# Minibinder variants against the RQC P-site tRNA stabilizing factor

The target was the RQC P-site tRNA stabilizing factor from Deferribacterales, or possibly one domain of it.

Target sequence: MRIDKLLKVLMLIKRRTVANEMADEGFVLLNGRSAKPSTKVKAGDLIELDMWNYYKKLEIVEIPLKGSVPKKDVDKYVNVLEYRTKE

Starting minibinder, 94 residues: QVDVLEVIKKLGLDKDKELLKAYLSLENNKTNKINEKAVSIVVRVMSKQMKKYGVSKENKEFFVQLMDSDDINDIKKAMQIFASGMEEALKKLQ

A model of the two together, with the target as the first chain:
């Protein structure tokens, strides 16, 4: 699954176009490196969202089979390893 | 407040019919029924312009976060962030 689609499917970013631009701008790291929006992701991959107002690090547990995931089920697909707000 | 349409005209983006239609659809929207095609167009074109003219990373981040909102007023604010950032960048070039 493309990283921009995964971010949208897991409701980490609500719009696929926004996820695409965030990755293209270098706000999304995959295993410590800037990811292209089209980069494929797999279980065990580490994603970092390094934004001006927050930082989030997560591990992919499982790639969703569907194009949507109920909000209550998101935690089955990712482990949040670190989350902090920036002031 | 910076006039978003004036910035669009300064950049020659008013000649991009698809962008102009998308901008007007979002700017004139008084509901929370957001035209997702219009959002997609605005995000792509305005992000490209901000990158081209060296708008700050912070303004670009703020823009994309606001464009991810379900609130039309945040989307309008994002377009204001675009316009303000572009005006600052254009002044530094001249």
């Amino acid at each position: 699954m493309r990283i921009d689609k995964l971010l949208k499917v897991l409701m980490l970013i609500k719009r696929r176009t926004v996820a695409n631009e965030m990755a293209d701008e270098g706000f999304v790291l995959l295993n410590g490196r800037s990811a292209k929006p089209s980069t494929k992701v797999k279980a065990g991959d580490l994603i970092e969202l390094d934004m001006w107002n927050y930082y989030k690090k997560l591990e992919i547990v499982e790639i969703p089979l569907k194009g949507s995931v109920p909000k209550k089920d998101v935690d089955k697909y990712v482990n949040v390893l670190e989350y902090r707000t920036k002031e | 407040q910076v006039d978003v349409l004036e910035v669009i005209k300064k950049l020659g983006l008013d000649k991009d019919k698809e962008l102009l239609k998308a901008y007007l659809s979002l700017e004139n929207n008084k509901t929370n029924k957001i035209n997702e095609k219009a959002v997609s167009i605005v995000v792509r074109v305005m992000s490209k312009q901000m990158k081209k003219y060296g708008v700050s990373k912070e303004n670009k981040e703020f823009f994309v976060q606001l464009m991810d909102s379900d609130d039309i007023n945040d989307i309008k604010k994002a377009m204001q962030i675009f316009a303000s950032g572009m005006e600052e960048a254009l002044k530094k070039l001249q």

The site on the target ran from a basic loop (I13, K14, R15), along a partly acidic helix (T17 to E25), to a hydrophobic patch (F27, M51, W52). The binder faced it mainly with helices 3 and 4.

All structures and binding effects here were computed, and however plausible, none was measured. Each variant was made from and compared with the reference, the best design up to that point.

## Helices 3 to 5 across the site

F62G removed a ring in binder helix 4 that rested on target W52. This mutation in the binding region was predicted to disfavor binding. No reliable pose emerged, but glycine probably both uncovered the tryptophan and loosened the helix.

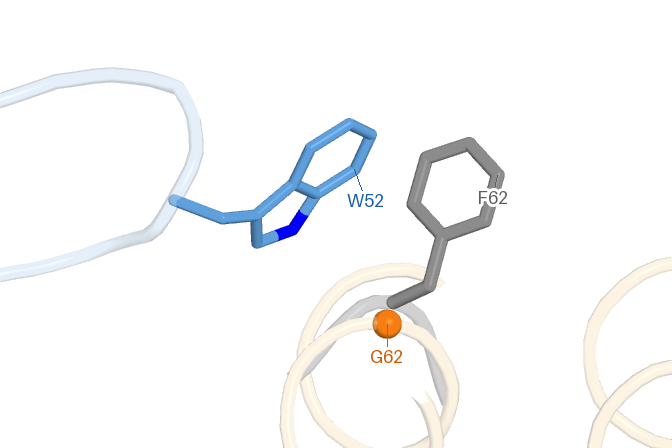
F62G beside target W52, with the old side chain gray, the new one orange and target residues blue. Here and below, any dashes link polar atoms that lie close in one sampled model; a bond that most other predictions lack is treated as absent in the text.

E36W replaced a helix 3 glutamate that formed a salt bridge with target R15. Basically, it pushed predicted binding downward. The model could not place the variant with confidence, and the lost charge pair was a likely cause.

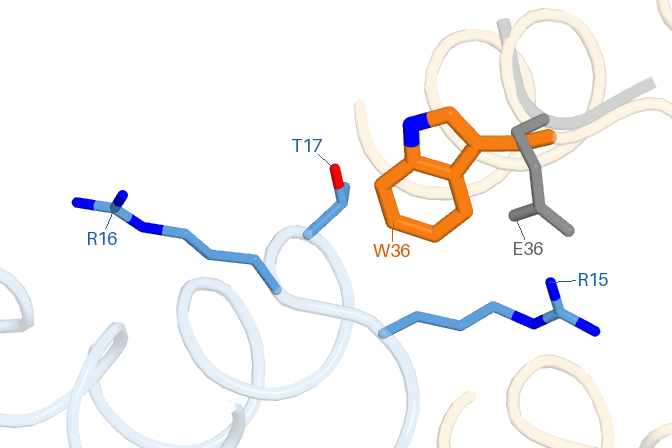
E36W with target R15, R16 and T17.

S47R lengthened a small helix 3 residue lying against target E21. The change seemed to hurt badly in the prediction, and the binding mode was uncertain. Although arginine can pair with glutamate, there may have been too little room for it.

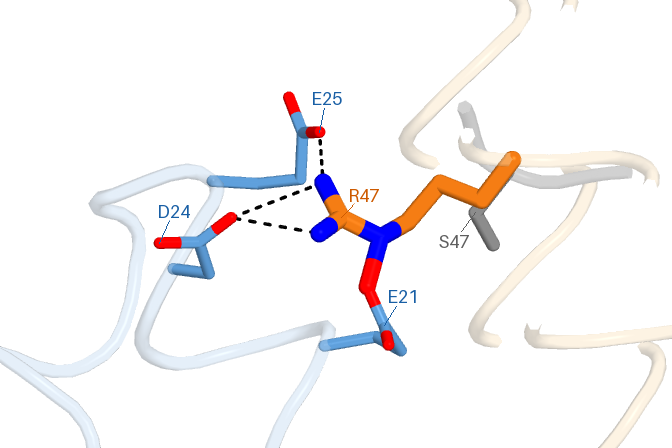
S47R with target E21, D24 and E25.

K51N replaced the helix 3 lysine that bridged to target D24 and E25. In silico, it lowered affinity for the target. No dependable complex was obtained, but a short, neutral amide would presumably serve this acidic patch poorly.

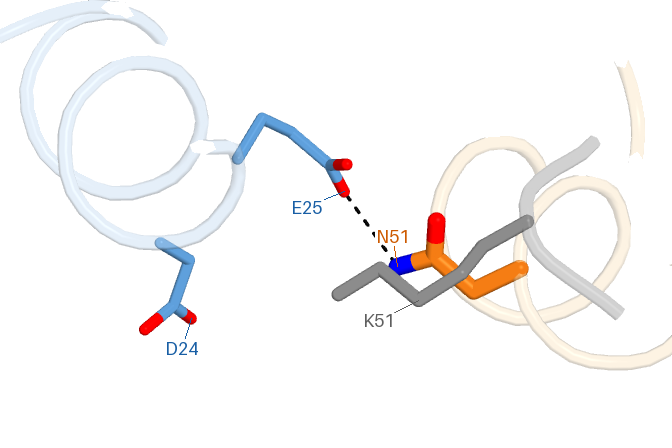
K51N with target D24 and E25.

D68Q altered a helix 4 aspartate that lay against target I13, K14 and V18 and hydrogen-bonded to the backbone of K14 and R15. The mutation strongly disfavored modelled binding and left the pose unresolved. A compact carboxylate suits the backbone amides of a basic loop, and the longer, neutral glutamine probably could not stand in.

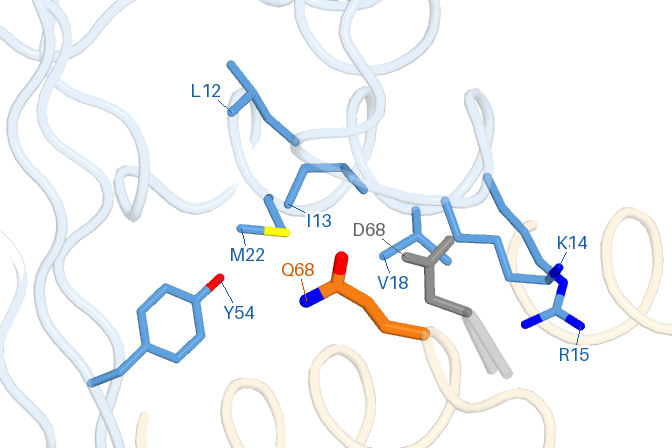
D68Q with target residues including I13, K14, R15 and V18.

I75D put an acid in helix 5, where isoleucine only grazed target R15. It pushed computed binding downward, with no trustworthy pose. So faint a contact did not explain the result, though the charge may have disturbed the binder's own packing.

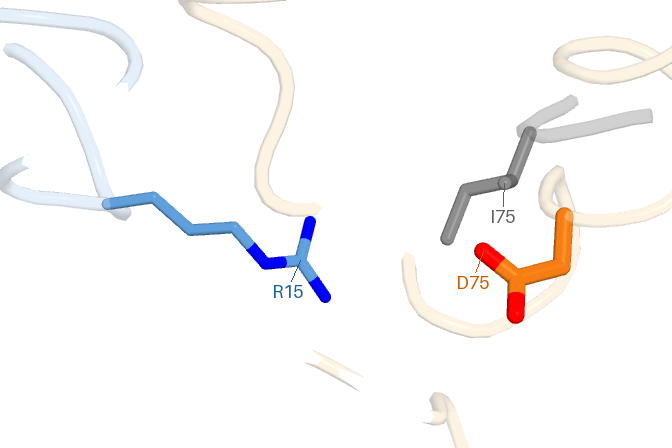
I75D laid onto the reference pose, beside target R15.

E36Q swapped the glutamate paired with target R15 for its neutral amide. The change seemed to hurt predicted binding, and the placement was again unreliable. Since glutamine kept roughly the same shape, both variants at this position pointed to a need for negative charge.

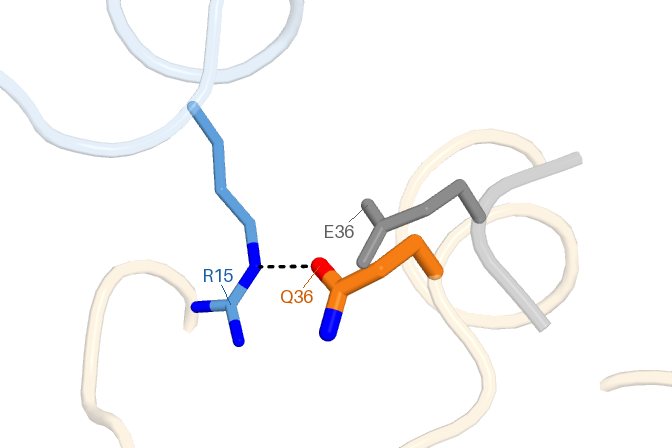
E36Q beside target R15.

V43Y enlarged a helix 3 valine that sat on target T17. In silico, it lowered affinity sharply. The new contacts could not be trusted, but the ring was plausibly too large to fit against the target helix.

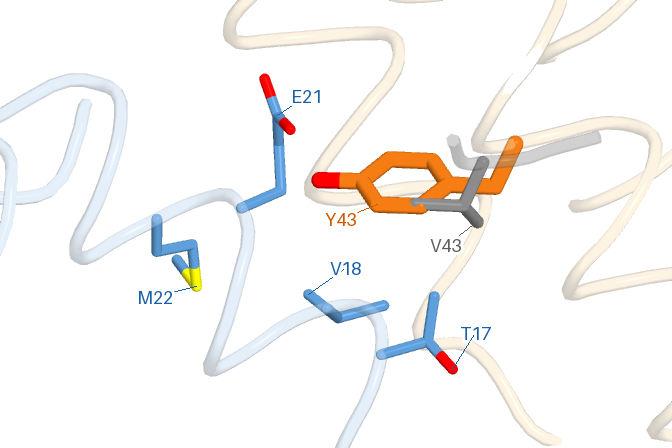
V43Y with target T17, V18, E21 and M22.

D68Y put a ring in place of the aspartate that held the backbone of target K14 and R15. It was predicted to disfavor binding heavily and gave no convincing pose. As with glutamine, the loss of a short, charged hydrogen-bond acceptor was the likely cost.

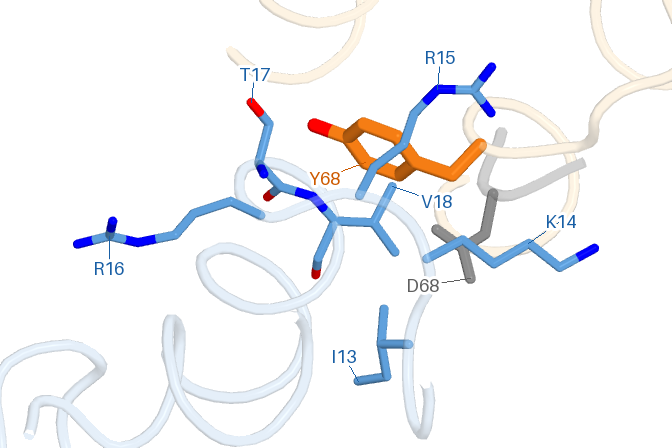
D68Y laid onto the reference pose, with target I13 through V18.

K60Y replaced a helix 4 lysine that leaned on target E25 and formed a salt bridge with it. Basically, it pushed expected binding downward. The pose remained in doubt, but tyrosine could not have kept the charge pair, which may account for the drop.

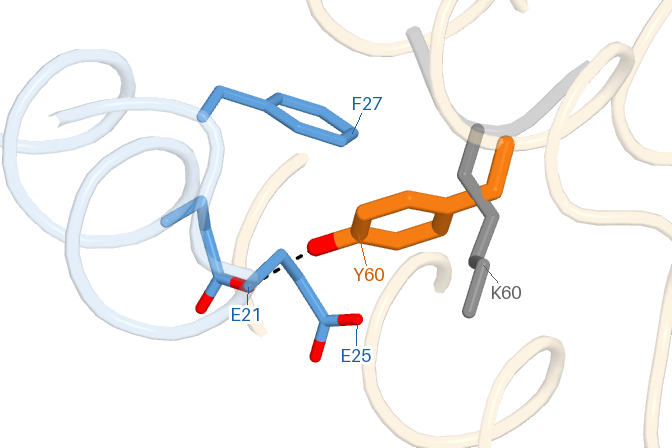
K60Y with target E21, E25 and F27.

## The target helix around M22 and E25

V64F enlarged a helix 4 valine that touched target M22. The change seemed to help predicted binding, and this variant replaced the starting design as the reference. F64 reached target V18, E21, M22, E25 and F27, probably filling space that valine had left open. Nearby, binder V43 met target V18, while binder S47 gained a hydrogen bond and K48 a salt bridge to target E21. In exchange, binder K51 lost its salt bridge to target E25, K60 its packing there, and D68 a backbone hydrogen bond to target R15.

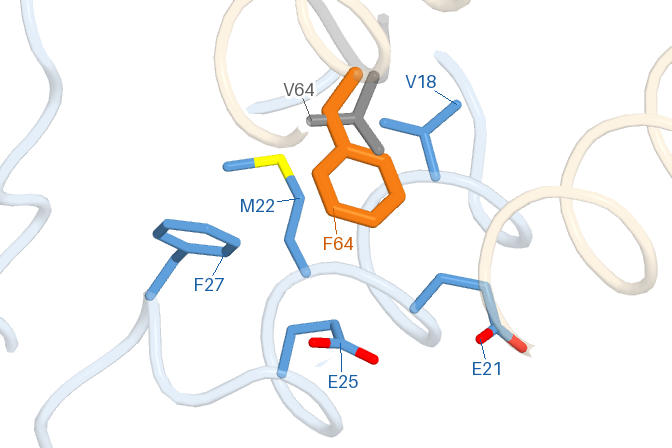
V64F with target V18, E21, M22, E25 and F27.

K51R changed the lysine that now paired with target D24 and rested on E25. In silico, it raised affinity, and it was carried forward with V64F. R51 formed salt bridges with both acids, although binder K48 lost its bridge to target E21 and F64 its contact with target V18. Taken with K51N, this suggested that the acidic patch preferred a long, positive side chain, with the broad guanidinium group spanning it best.

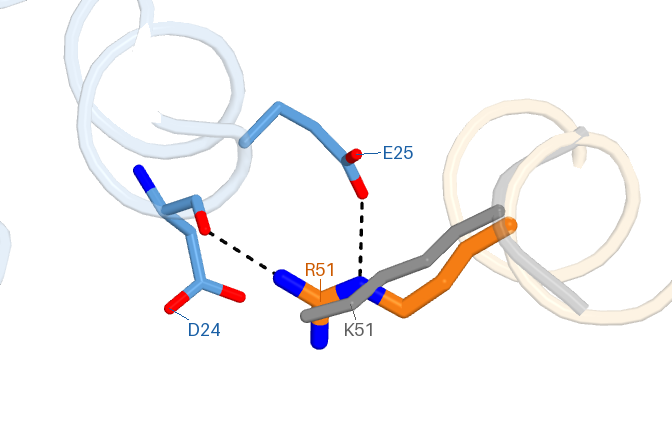
K51R with target D24 and E25.

## The patch around F27 and W52

K57Y replaced a helix 4 lysine lying across target F27. It pushed predicted binding downward. Tyrosine still touched F27 and added no partner, so the contacts offered no clear reason.

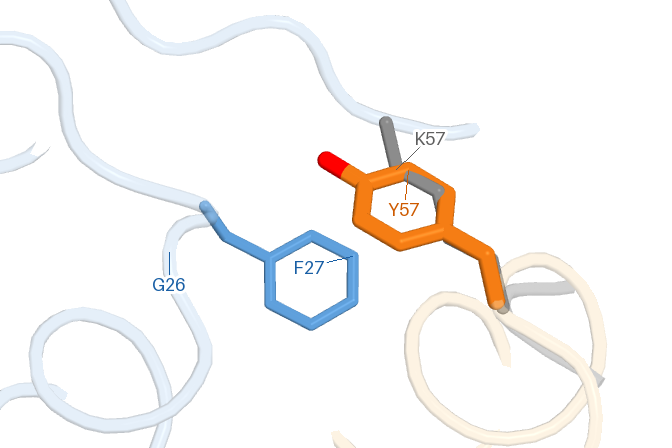
K57Y with target G26 and F27.

E61K reversed the charge of a helix 4 residue that lay on target F27, M51 and W52 and hydrogen-bonded to the W52 backbone. The change seemed to help in the model and joined V64F/K51R in the reference. K61 kept the packing and traded the hydrogen bond for a salt bridge with target D50, which probably outweighed the like charge of nearby target K86. Binder K48 regained its bridge to target E21 and K60 its packing against target E25, while R51 lost its bridge to target D24.

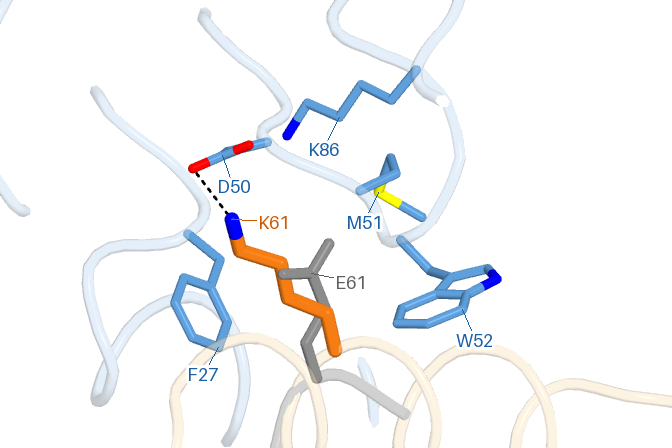
E61K with target F27, D50, M51, W52 and K86.

## The R15 loop and the adjoining helix turn

S69F changed a binder loop residue whose backbone hydrogen-bonded to target R15. The mutation had a roughly neutral influence on predicted binding and was not kept. The bond survived, as might be expected of one that did not use the side chain. New contacts of binder K61 with target D50, and of binder D70 with target R15, brought no clear benefit.

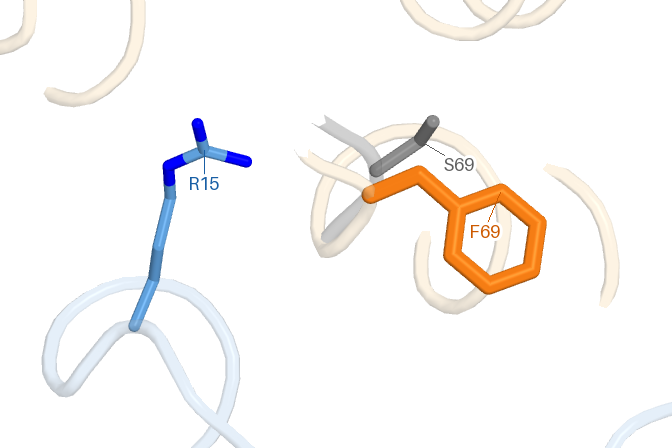
S69F beside target R15.

V43Y was tried again on the V64F/K51R/E61K reference, where the valine touched target T17, V18 and E21. Basically, it pushed computed binding far downward. Tyrosine kept those neighbors, but binder S40 came away from target T17, and S47 and K48 lost their polar bonds to target E21. Binder R51 now paired with E21, and K61 and Q65 gained packing with target D50 and M51, respectively. The bulky ring had probably shifted helix 3 out of its seat.

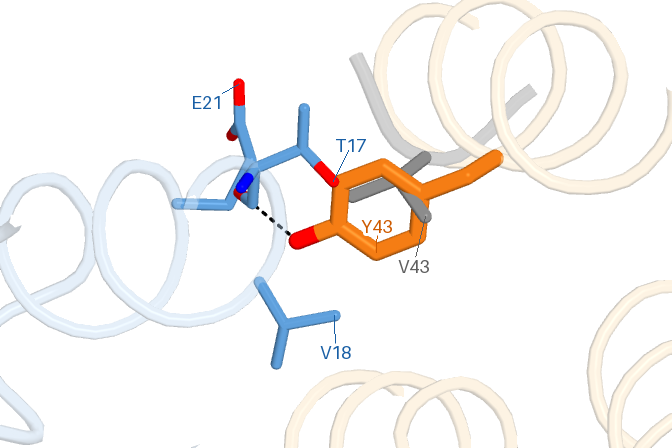
V43Y with target T17, V18 and E21.

V43L made a smaller enlargement of the same valine against target T17, V18 and E21. In silico, it left affinity about the same, and the reference stood. Leucine kept those contacts, and binder Q65 gained a hydrogen bond to the backbone of target W52. Binder S40 lost its packing with target T17, K48 its bridge to target E21, and R51 its packing with target E25. The interface apparently absorbed an extra carbon through small adjustments.

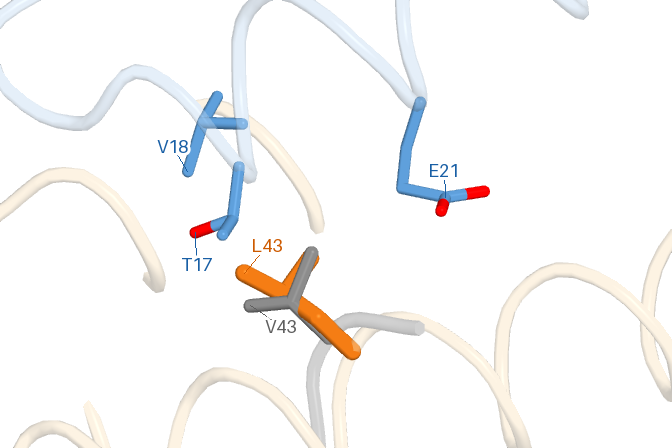
V43L with target T17, V18 and E21.

V43T put a polar residue of similar shape in place of the valine facing target T17, V18 and E21. Its modelled influence on binding was neutral, so valine stayed. Threonine still touched T17 and V18 but no longer E21. Across this position, size appeared to matter more than strict hydrophobicity.

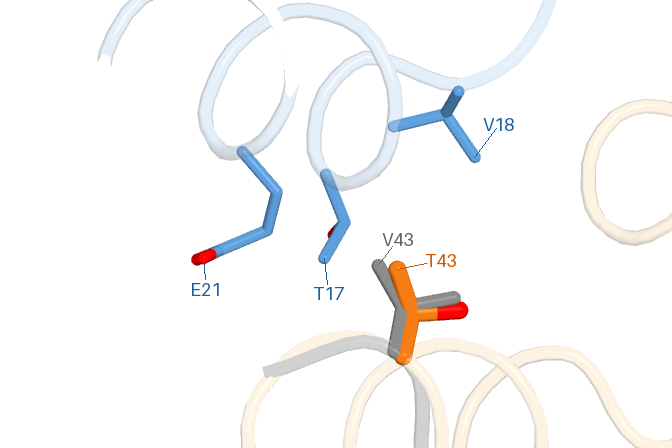
V43T with target T17, V18 and E21.

## Helix 4 beside W52

E58S shortened a helix 4 glutamate that only brushed target W52. Basically, it moved predicted binding nowhere and was not carried forward. Serine was just as marginal a contact, suggesting that this position contributed little.

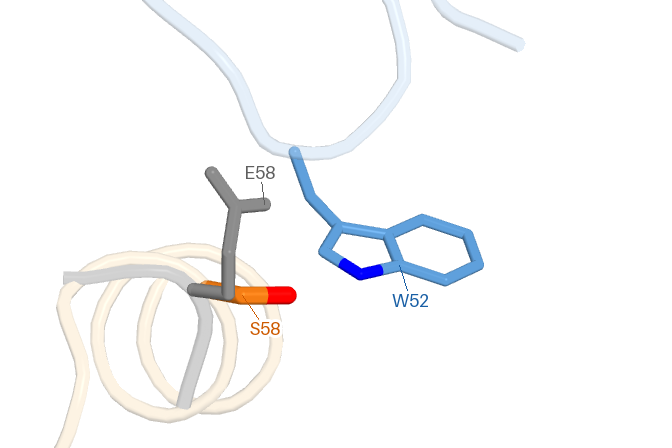
E58S beside target W52.

## The whole interface

The best design was K51R/E61K/F64 in its changed positions, arising from the mutations K51R/E61K/V64F. It was predicted to bind far better than the start, with a confidently modelled interface.

Final sequence: QVDVLEVIKKLGLDKDKELLKAYLSLENNKTNKINEKAVSIVVRVMSKQMRKYGVSKENKKFFFQLMDSDDINDIKKAMQIFASGMEEALKKLQ

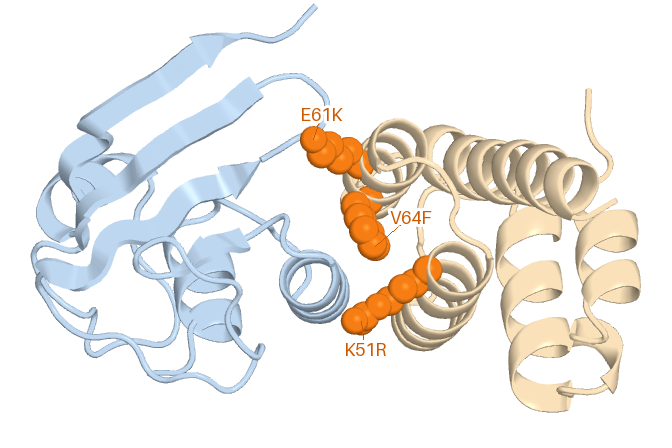
The final complex, with the target pale blue, the binder pale orange and the side chains changed by K51R/E61K/V64F as orange spheres.

At the target's basic loop, the predictions favored acids on the binder: E36 to pair with target R15, and above all the short D68 against the backbone of target K14 and R15. Along the target helix, they favored a compact residue at binder position 43 (valine, threonine or leucine) and serine over arginine at 47. Binder position 64, by contrast, had room for a phenylalanine spanning target M22 and F27.

The target's acids called for long, positive side chains. In the final model, binder K48, K60 and K61 paired with target E21, E25 and D50, respectively. Binder R51 lay on target E25 and hydrogen-bonded to the D24 backbone, so its value may not have rested on salt bridges alone. At the hydrophobic patch, the predictions favored keeping binder K57 on target F27 and the ring of binder F62 on target W52.

The binder changes to avoid most were tyrosine at 43, arginine at 47 and the replacement of D68. Removing the charge at 36, 51 or 60, or placing tyrosine at 57, glycine at 62 or aspartate at 75, also lowered predicted binding.